# Shaping a minibinder against DegV

The target is DegV, a fatty acid-binding protein from Oscillospiraceae. The site is a stretch of helical surface flanked by loops, mixing aromatic and aliphatic side chains with acidic ones.

Target sequence: MKNYCLMTDATAELTPELAQELDVVVLPMPLDLDGKAYQFTSFDDKLSAHDFYDHLRAGKSAHTSQINEATYMEYFEKYLQQGIDILYLCFSSGLSNTYCAACRCAEELRRKYPERTLECVDTLCASAGEGLLVYTCANMRKSGTPLEEVKQWAYDHRDTVCQCFKVDELEHLRRGGRISTTTAVIGSALQIKPILVVNHEGKLEVVAKARGRKRARDYLLQIIEKHLLNTPENDTIFIGHGDTLEEAQSLAADIQKNLPQIKRTIIVPIGPIVGTHVGPGMMDLLFYGTDRMCRLR

Starting binder, 83 residues: MSDLEERGRRFLRFAEENGTPEERRRVRRVVRGALRRFRELLRRTGRRHPLTPEEKELRAEIVFAFYALKRKIRRRRLRARRR

A model of the two together, with the target as the first chain:
């Protein structure tokens, strides 16, 4: 079996423990908090999830940017010069230019290492939805699946990753340019909690609204009950949260009770690359499903 | 339909090359059953182009199941070689 490295970026929301379990290399992404620069891969002793979300609650500045080409060159070349092929699963091109940067670097490195395989996949996924795709691909790799087959699986199934989430408000997404100004107006009413998805173009789209956090949470539960891809092998889901662990655990319990097909629920705190744009109190539900748009009607 | 048939043929070949006799029989049954289910759905929906949402759903289920079973076979083989 040909040895290859599976890589992803920090928006996949892999904890250090999960990244180690999966044998996945996570590329860092730039983060600026009140003028202090970080290269973020996962929450740690220097920046905890709770501290980050308190920073946002305090109204302090947070800015994210794409992975630059120097970082891609550093991480890709490290493995290529050792004779190790690379499959890189990248944050949606609908939400960042980082995929384009990865592709430019890959083109250059293919010329330098013509005997090596370096493949970049635009996942059209974000956050723990990207994490779910990475999780599956990583387990295929650990089973001895060749790089090209894992790449093809990712292309076959990226559009089946359903990413539905509720936010407390749209202002963080608006400030980051991740939704339109018109969409932001929809979510401004008191108590209204927008429900969003990652659409077929890998961009964010508001698909519903709910009055209050409880109804927004119940809406997510209804979505997975309707759209979960009905096969026993589809037994693992992710739940991401913006510092609302108890709410995420409550949703996980209801899913396990109502959907016996689900055998593993992976709950992750949403990192600052995504968290800056969705804000505290966000909760997302990630599963392989029948309709990426997650519509109930 | 021709794409799903081709995936089935590739999966059957994989099983012949890598599977135990029991796994080969299981793969044959799974592929045959999957193609029958999809063909029957196409008859009920009128064989439209592009595929309807219901047809896309069943196709995705079938392809997911093929890869999942293939992964089980690969994992068994890998564990056997590590001994």
């Amino acid at each position: 079996m040909k040895n290859y490295c599976l890589m992803t970026d920090a928006t996949a929301e892999l904890t250090p423990e999960l990244a180690q379990e999966l044998d996945v290399v996570v590329l860092p992404m730039p983060l600026d908090l009140d003028g202090k620069a970080y290269q973020f891969t996962s929450f740690d002793d220097k920046l905890s999830a709770h501290d980050f979300y308190d920073h946002l609650r305090a109204g302090k500045s947070a800015h994210t940017s794409q992975i630059n080409e120097a970082t891609y060159m550093e991480y890709f070349e490290k493995y290529l010069q050792q004779g190790i092929d690379i499959l890189y699963l990248c944050f949606s091109s609908g939400l960042s230019n980082t995929y384009c940067a990865a592709c430019r670097c890959a083109e250059e490195l293919r010329r330098k290492y013509p005997e090596r395989t370096l493949e970049c996949v635009d996942t059209l996924c974000a956050s723990a939805g990207e994490g779910l795709l990475v999780y599956t691909c990583a387990n295929m790799r650990k089973s001895g699946t060749p790089l090209e087959e894992v790449k093809q699986w990712a292309y076959d199934h990226r559009d089946t990753v359903c990413q539905c989430f509720k936010v407390d408000e749209l202002e963080h997404l608006r400030r980051g340019g991740r939704i339109s100004t018109t969409t932001a107006v929809i979510g401004s009413a008191l108590q209204i909690k927008p429900i969003l998805v990652v659409n077929h173009e890998g961009k964010l789209e508001v698909v519903a609204k709910a009055r209050g956090r409880k109804r927004a949470r119940d809406y997510l539960l209804q979505i997975i009950e309707k759209h979960l891809l009905n096969t026993p092998e589809n037994d693992t889901i992710f739940i991401g949260h913006g510092d609302t662990l108890e709410e995420a655990q409550s949703l996980a319990a209801d899913i396990q009770k109502n959907l016996p097909q689900i055998k593993r629920t992976i709950i992750v705190p949403i990192g600052p690359i995504v968290g800056t744009h969705v804000g505290p109190g966000m909760m997302d539900l990630l599963f392989y499903g029948t309709d990426r748009m997650c519509r109930l009607r | 339909m021709s794409d799903l048939e081709e995936r089935g043929r590739r999966f059957l070949r994989f099983a012949e090359e890598n599977g135990t006799p029991e796994e080969r029989r299981r793969v044959r049954r799974v592929v045959r059953g999957a193609l029958r289910r999809f063909r029957e759905l196409l008859r009920r929906t009128g064989r439209r182009h592009p595929l309807t949402p219901e047809e896309k759903e069943l196709r995705a289920e079938i392809v997911f199941a093929f890869y999942a079973l293939k992964r089980k076979i690969r994992r068994r083989r890998l564990r056997a070689r590590r001994r």

The binder lays its third helix across target M140, W153 and H157, with the acidic target residues E149, D156 and E233 nearby. All structures and binding outcomes here are computed, not measured. Each candidate adds binder mutations to the best design so far and is compared with it.

## F64S + Y67W + K70N + R74A

Does F64S + Y67W + K70N + R74A strengthen or weaken the complex? It is predicted to weaken it greatly.

Binder F64 sits among target W153, H157, L229 and Y288, while binder K70 and R74 form salt bridges with target E149. The candidate cannot be placed reliably, plausibly because the ring and both charges disappear together.

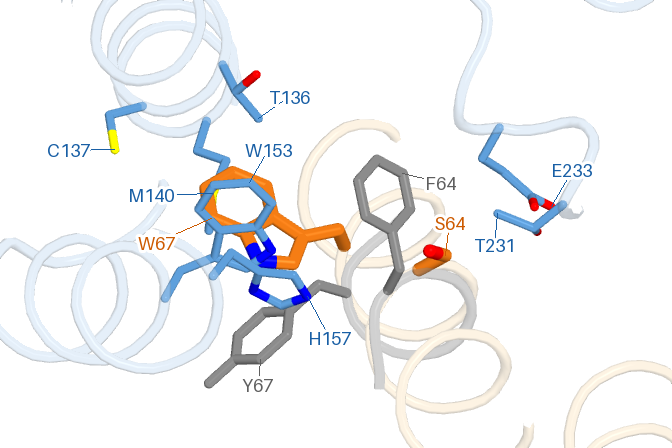
Y67W and F64S overlaid on the earlier pose near target M140, W153 and H157, with old side chains gray, new ones orange and target residues blue. These views use one predicted model apiece and draw its polar contacts as dashes; only those that persist from model to model count as bonds in the text.

## E61L + R71L + R75T

Would you expect E61L + R71L + R75T to destabilise the complex? No, predicted stability stays about the same.

Binder L61 rests against target L229 and T231, which the glutamate only grazed. Position 71 still touches target M140, suggesting that this contact needs no charge, and position 75 still skims target S143. The mutations are not kept.

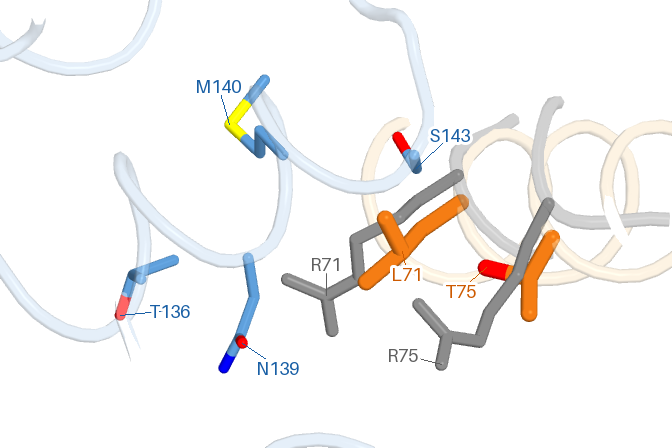
R71L and R75T beside target M140 and S143.

## E57F + Y67F + A68V

How would E57F + Y67F + A68V change the interaction? It would weaken it sharply, by prediction.

Binder E57 normally meets target T290, Y67 lies against target M140, E149 and W153, and A68 touches target E233. The more hydrophobic candidate finds no dependable placement, so its contacts cannot reveal the cause.

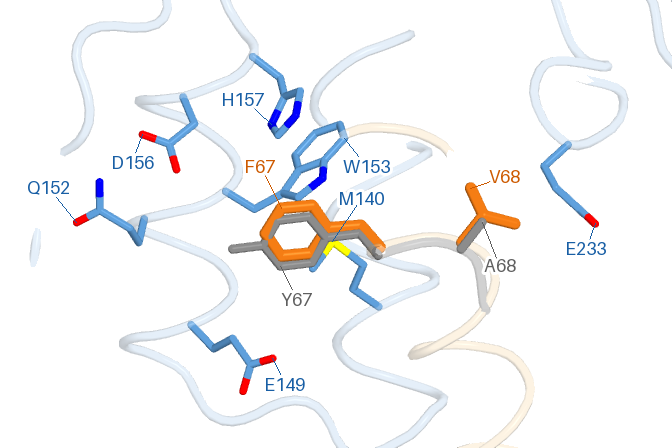
Y67F and A68V near target M140, W153 and E233.

## E61S + A68G + K70F

Is E61S + A68G + K70F neutral for binding? No, it is predicted to be very detrimental.

K70F removes a charge paired with target E149, and A68G removes a methyl group beside target E233. Glycine may also loosen the helix, but with the binding geometry uncertain, these explanations remain inferences.

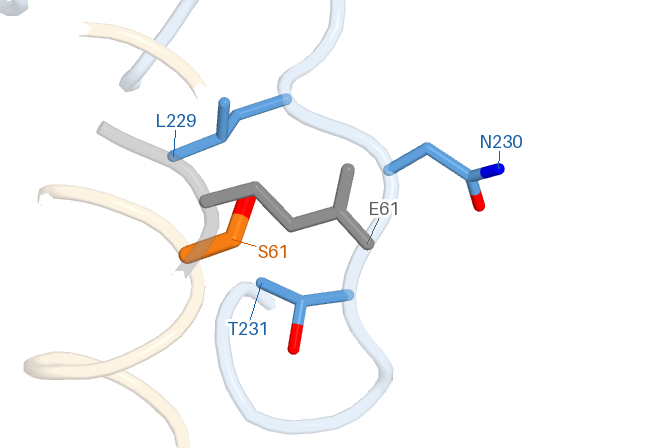
E61S beside target L229, N230 and T231.

## A65G + Y67W + R71Q

What's the binding verdict on A65G + Y67W + R71Q? Unfavorable: predicted binding is weaker.

Binder W67 keeps target M140 and W153 but trades E149 for T136, and G65 has no lasting contact. Binder Q71 adds hydrogen bonds to target S143 and T145, yet V63 loses target H157 and R74 loses target S143. The lost packing may outweigh the new bonds.

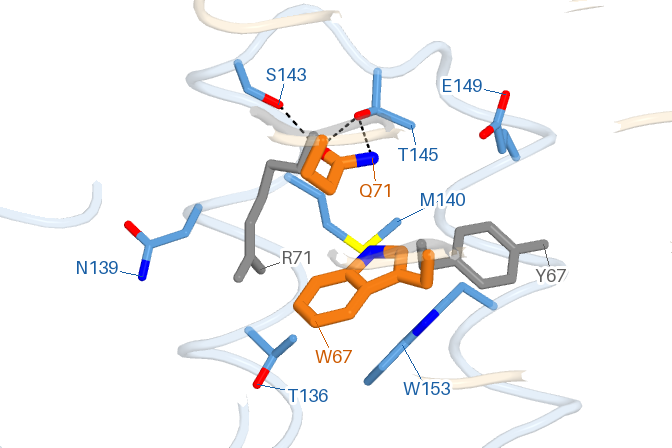
Y67W and R71Q among target T136, M140, S143 and W153.

## R7K + E57Q + F64L + R74A

Does R7K + E57Q + F64L + R74A tighten or loosen the complex? It is expected to loosen it considerably.

No trustworthy arrangement emerges. Leucine may fill the space beside target W153 and Y288 less well than phenylalanine, and A74 cannot form a salt bridge with target E149, though neither effect is isolated.

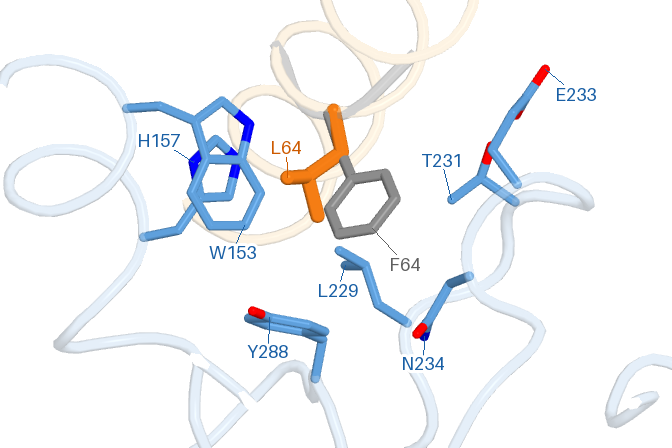
F64L overlaid on the earlier pose among target W153, H157 and Y288.

## R10K + R71V + R74Y

Would you expect R10K + R71V + R74Y to destabilise the complex? No, the modelled complex is far more stable.

Binder Y74 replaces the salt bridge to target E149 with a hydrogen bond and spreads over target M1, G144, T145 and P146. Its neighbour R75 gains a backbone-to-backbone hydrogen bond with target S143. Binder V71 keeps the contact with target M140, and K10 makes no persistent contact. Tyrosine, with a flat ring to cover the loop, is the likeliest contributor, although it is not tested alone. All three mutations carry forward.

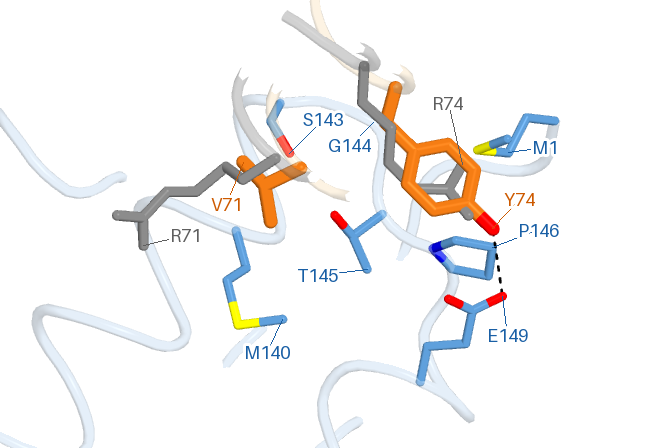
R74Y and R71V with target M140, G144, T145, P146 and E149.

## A65Q + Y67I + K70N

How would A65Q + Y67I + K70N alter the interaction? It is computed to weaken it severely.

In the best design so far, Y67 lies against target W153 and H157 and hydrogen-bonds to target D156. Isoleucine has neither ring nor hydroxyl, and N70 lacks the charge to pair with target E149. Either loss could explain why no convincing placement appears.

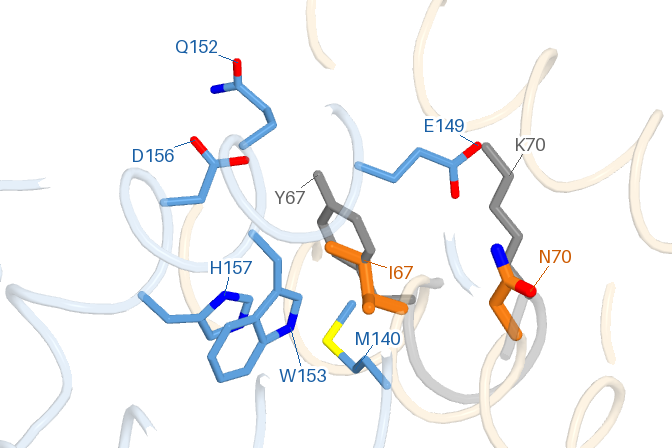
Y67I and K70N near target E149, W153 and D156.

## E61W + F64Q + Y74N + R75L

Is E61W + F64Q + Y74N + R75L a neutral change? No, predicted binding suffers badly.

Binder F64, beside target W153, and Y74, over target P146, both become polar amides. Losing two broadly contacting rings is a plausible cause, but the candidate's position is too uncertain to read new contacts.

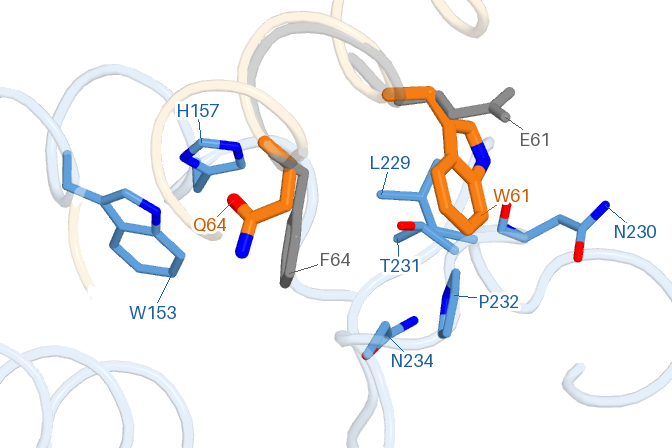
F64Q and E61W overlaid on the earlier pose near target W153, L229 and T231.

## A60K + A68Y + R75D

What's the verdict on A60K + A68Y + R75D? Unfavorable: much weaker predicted binding.

The contacts do not explain this. Binder K60 keeps target L229, adds T160 and hydrogen-bonds to the target T290 backbone. Binder Y68 still touches target E233, and D75 retains the backbone bond to target S143. Extra contacts need not make a better design.

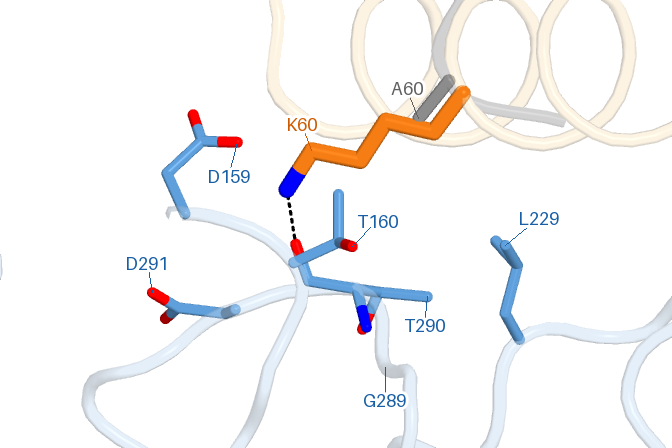
A60K beside target T160, L229 and T290.

## E57M + Y67K + K70M

Does E57M + Y67K + K70M strengthen or weaken the complex? The prediction is a much weaker complex.

Binder M57 still meets target T290, but K67 lacks the tyrosine's hydrogen bond to target D156. Target E149 loses both its salt bridge with binder K70 and its hydrogen bond from Y74. Leaving these acids with fewer partners is probably costly.

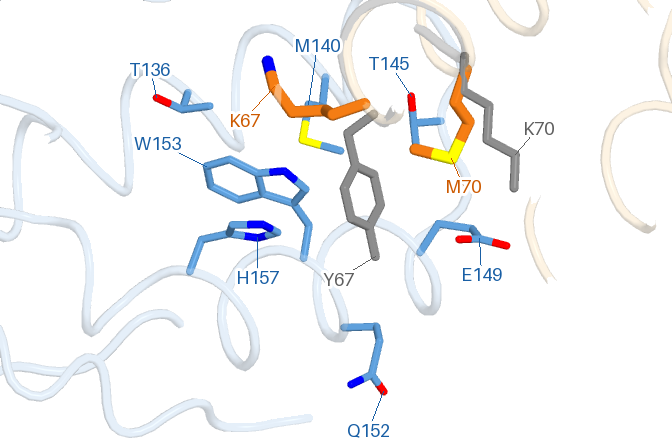
Y67K and K70M near target M140, E149 and W153.

## R7K + E57Q + A60L + E61I

Would you expect R7K + E57Q + A60L + E61I to destabilise the complex? Yes, predicted stability falls steeply.

On the binder's first helix, R7K loses the salt bridge to target D156, perhaps because lysine has less reach. Binder Q57 keeps target T290, L60 adds target T160, I61 rests on target T231 and R26 gains a salt bridge to target E233, apparently without compensating.

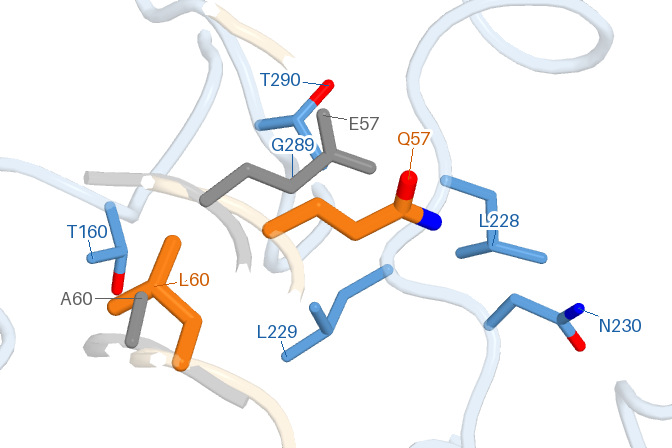
A60L and E57Q beside target T160, L229 and T290.

## A68H + Y74H + R81L

How would A68H + Y74H + R81L change the interaction? It is predicted to weaken it.

Binder H74 keeps the hydrogen bond to target E149 and covers target G144 to P146, but no longer packs against M1 or E149. Binder H68 still touches target E233, and L81 loses a glancing contact with target M1. The smaller ring at 74 may be only a partial substitute.

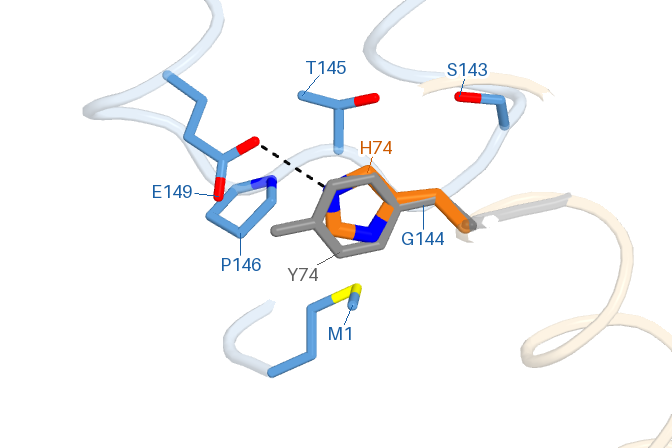
Y74H with target M1, T145, P146 and E149.

## E61H + F64Y + Y74R

Is E61H + F64Y + Y74R neutral as far as binding goes? No, it is computed to be highly detrimental.

Restoring binder R74 recovers the salt bridge to target E149 but gives up target M1, G144 and P146, and binder R75 loses its backbone bond to target S143. This supports a role for Y74, although binder Y64 also loses target H157, while H61 settles against target L229 and N230.

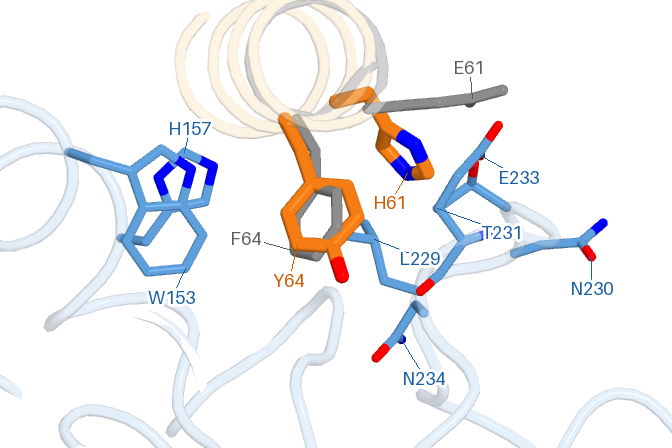
F64Y and E61H among target W153, H157, L229 and N230.

## Y74F + L78K + R81M

What's the binding verdict on Y74F + L78K + R81M? Unfavorable: binding is expected to be far weaker.

Without a hydroxyl, binder F74 cannot hydrogen-bond to target E149, and it also loses target M1 and G144. Binder K78 exchanges packing on target S143 for a hydrogen bond to the target K142 backbone, and M81 has no stable contact. A ring alone seems insufficient at 74, though the other mutations may contribute.

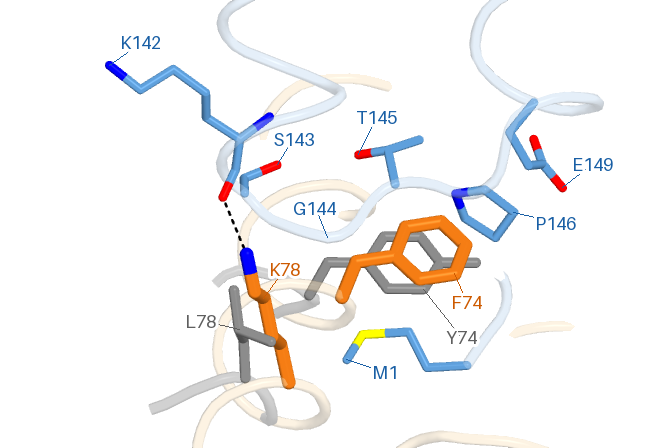
Y74F and L78K near target K142, S143, P146 and E149.

## E57Y + V63F + F64M + A65R

Does E57Y + V63F + F64M + A65R strengthen or weaken the complex? It is predicted to strengthen it.

Where binder E57 touched only target T290, Y57 also covers target T160, G289 and D291 and hydrogen-bonds to the target R292 backbone. Binder F63 rests on target D156, and R65 forms a salt bridge with target E233.

Binder M64 gives up target L229, T231 and E233 but keeps W153, H157, N234 and Y288. The backbones of binder A60 and M64 now hydrogen-bond to target H157, and E61 settles on target T231. Flexible methionine may let the helix seat differently, but no single mutation can take the credit. All four are kept.

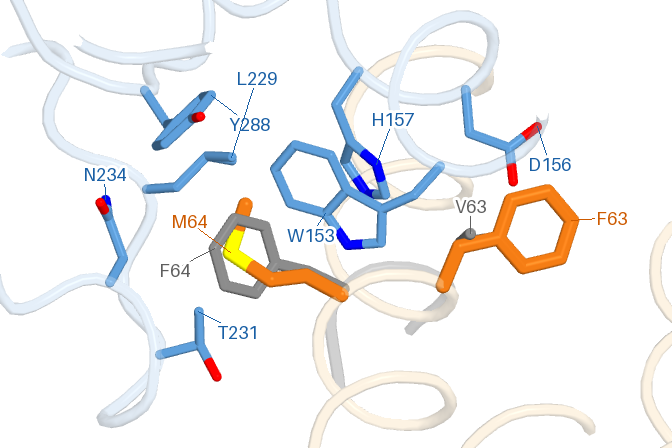
F64M and V63F among target W153, D156, H157 and Y288.

## The resulting design

The best design overall carries R10K + E57Y + V63F + F64M + A65R + R71V + R74Y. Its interface is confidently modelled, and its predicted binding is far better than that of the start.

Final sequence: MSDLEERGRKFLRFAEENGTPEERRRVRRVVRGALRRFRELLRRTGRRHPLTPEEKYLRAEIFMRFYALKVKIYRRRLRARRR

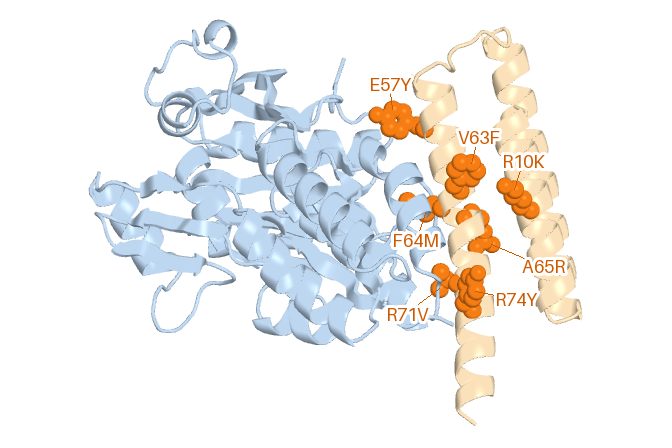
The final complex, with the target pale blue, the binder pale orange and side chains that differ from the start as orange spheres.

## What this target wants from a binder

The predictions most clearly favor tyrosine at binder position 74, with its ring over target G144 to P146 and its hydroxyl bonded to target E149. Position 64 suits methionine or phenylalanine against target W153, H157 and Y288, position 67 suits tyrosine beside target W153, and an aliphatic residue at 71 suffices against target M140. The best design also covers the target loop around T290 with Y57, and pairs binder R7, R65 and K70 with target D156, E233 and E149, respectively.

The predictions disfavor candidates that replace binder R7, Y67, K70 or Y74, swap the small alanines at 60 or 68, or put serine, glutamine, leucine or tyrosine at 64. Because the mutations always come in groups, each of these preferences is an inference.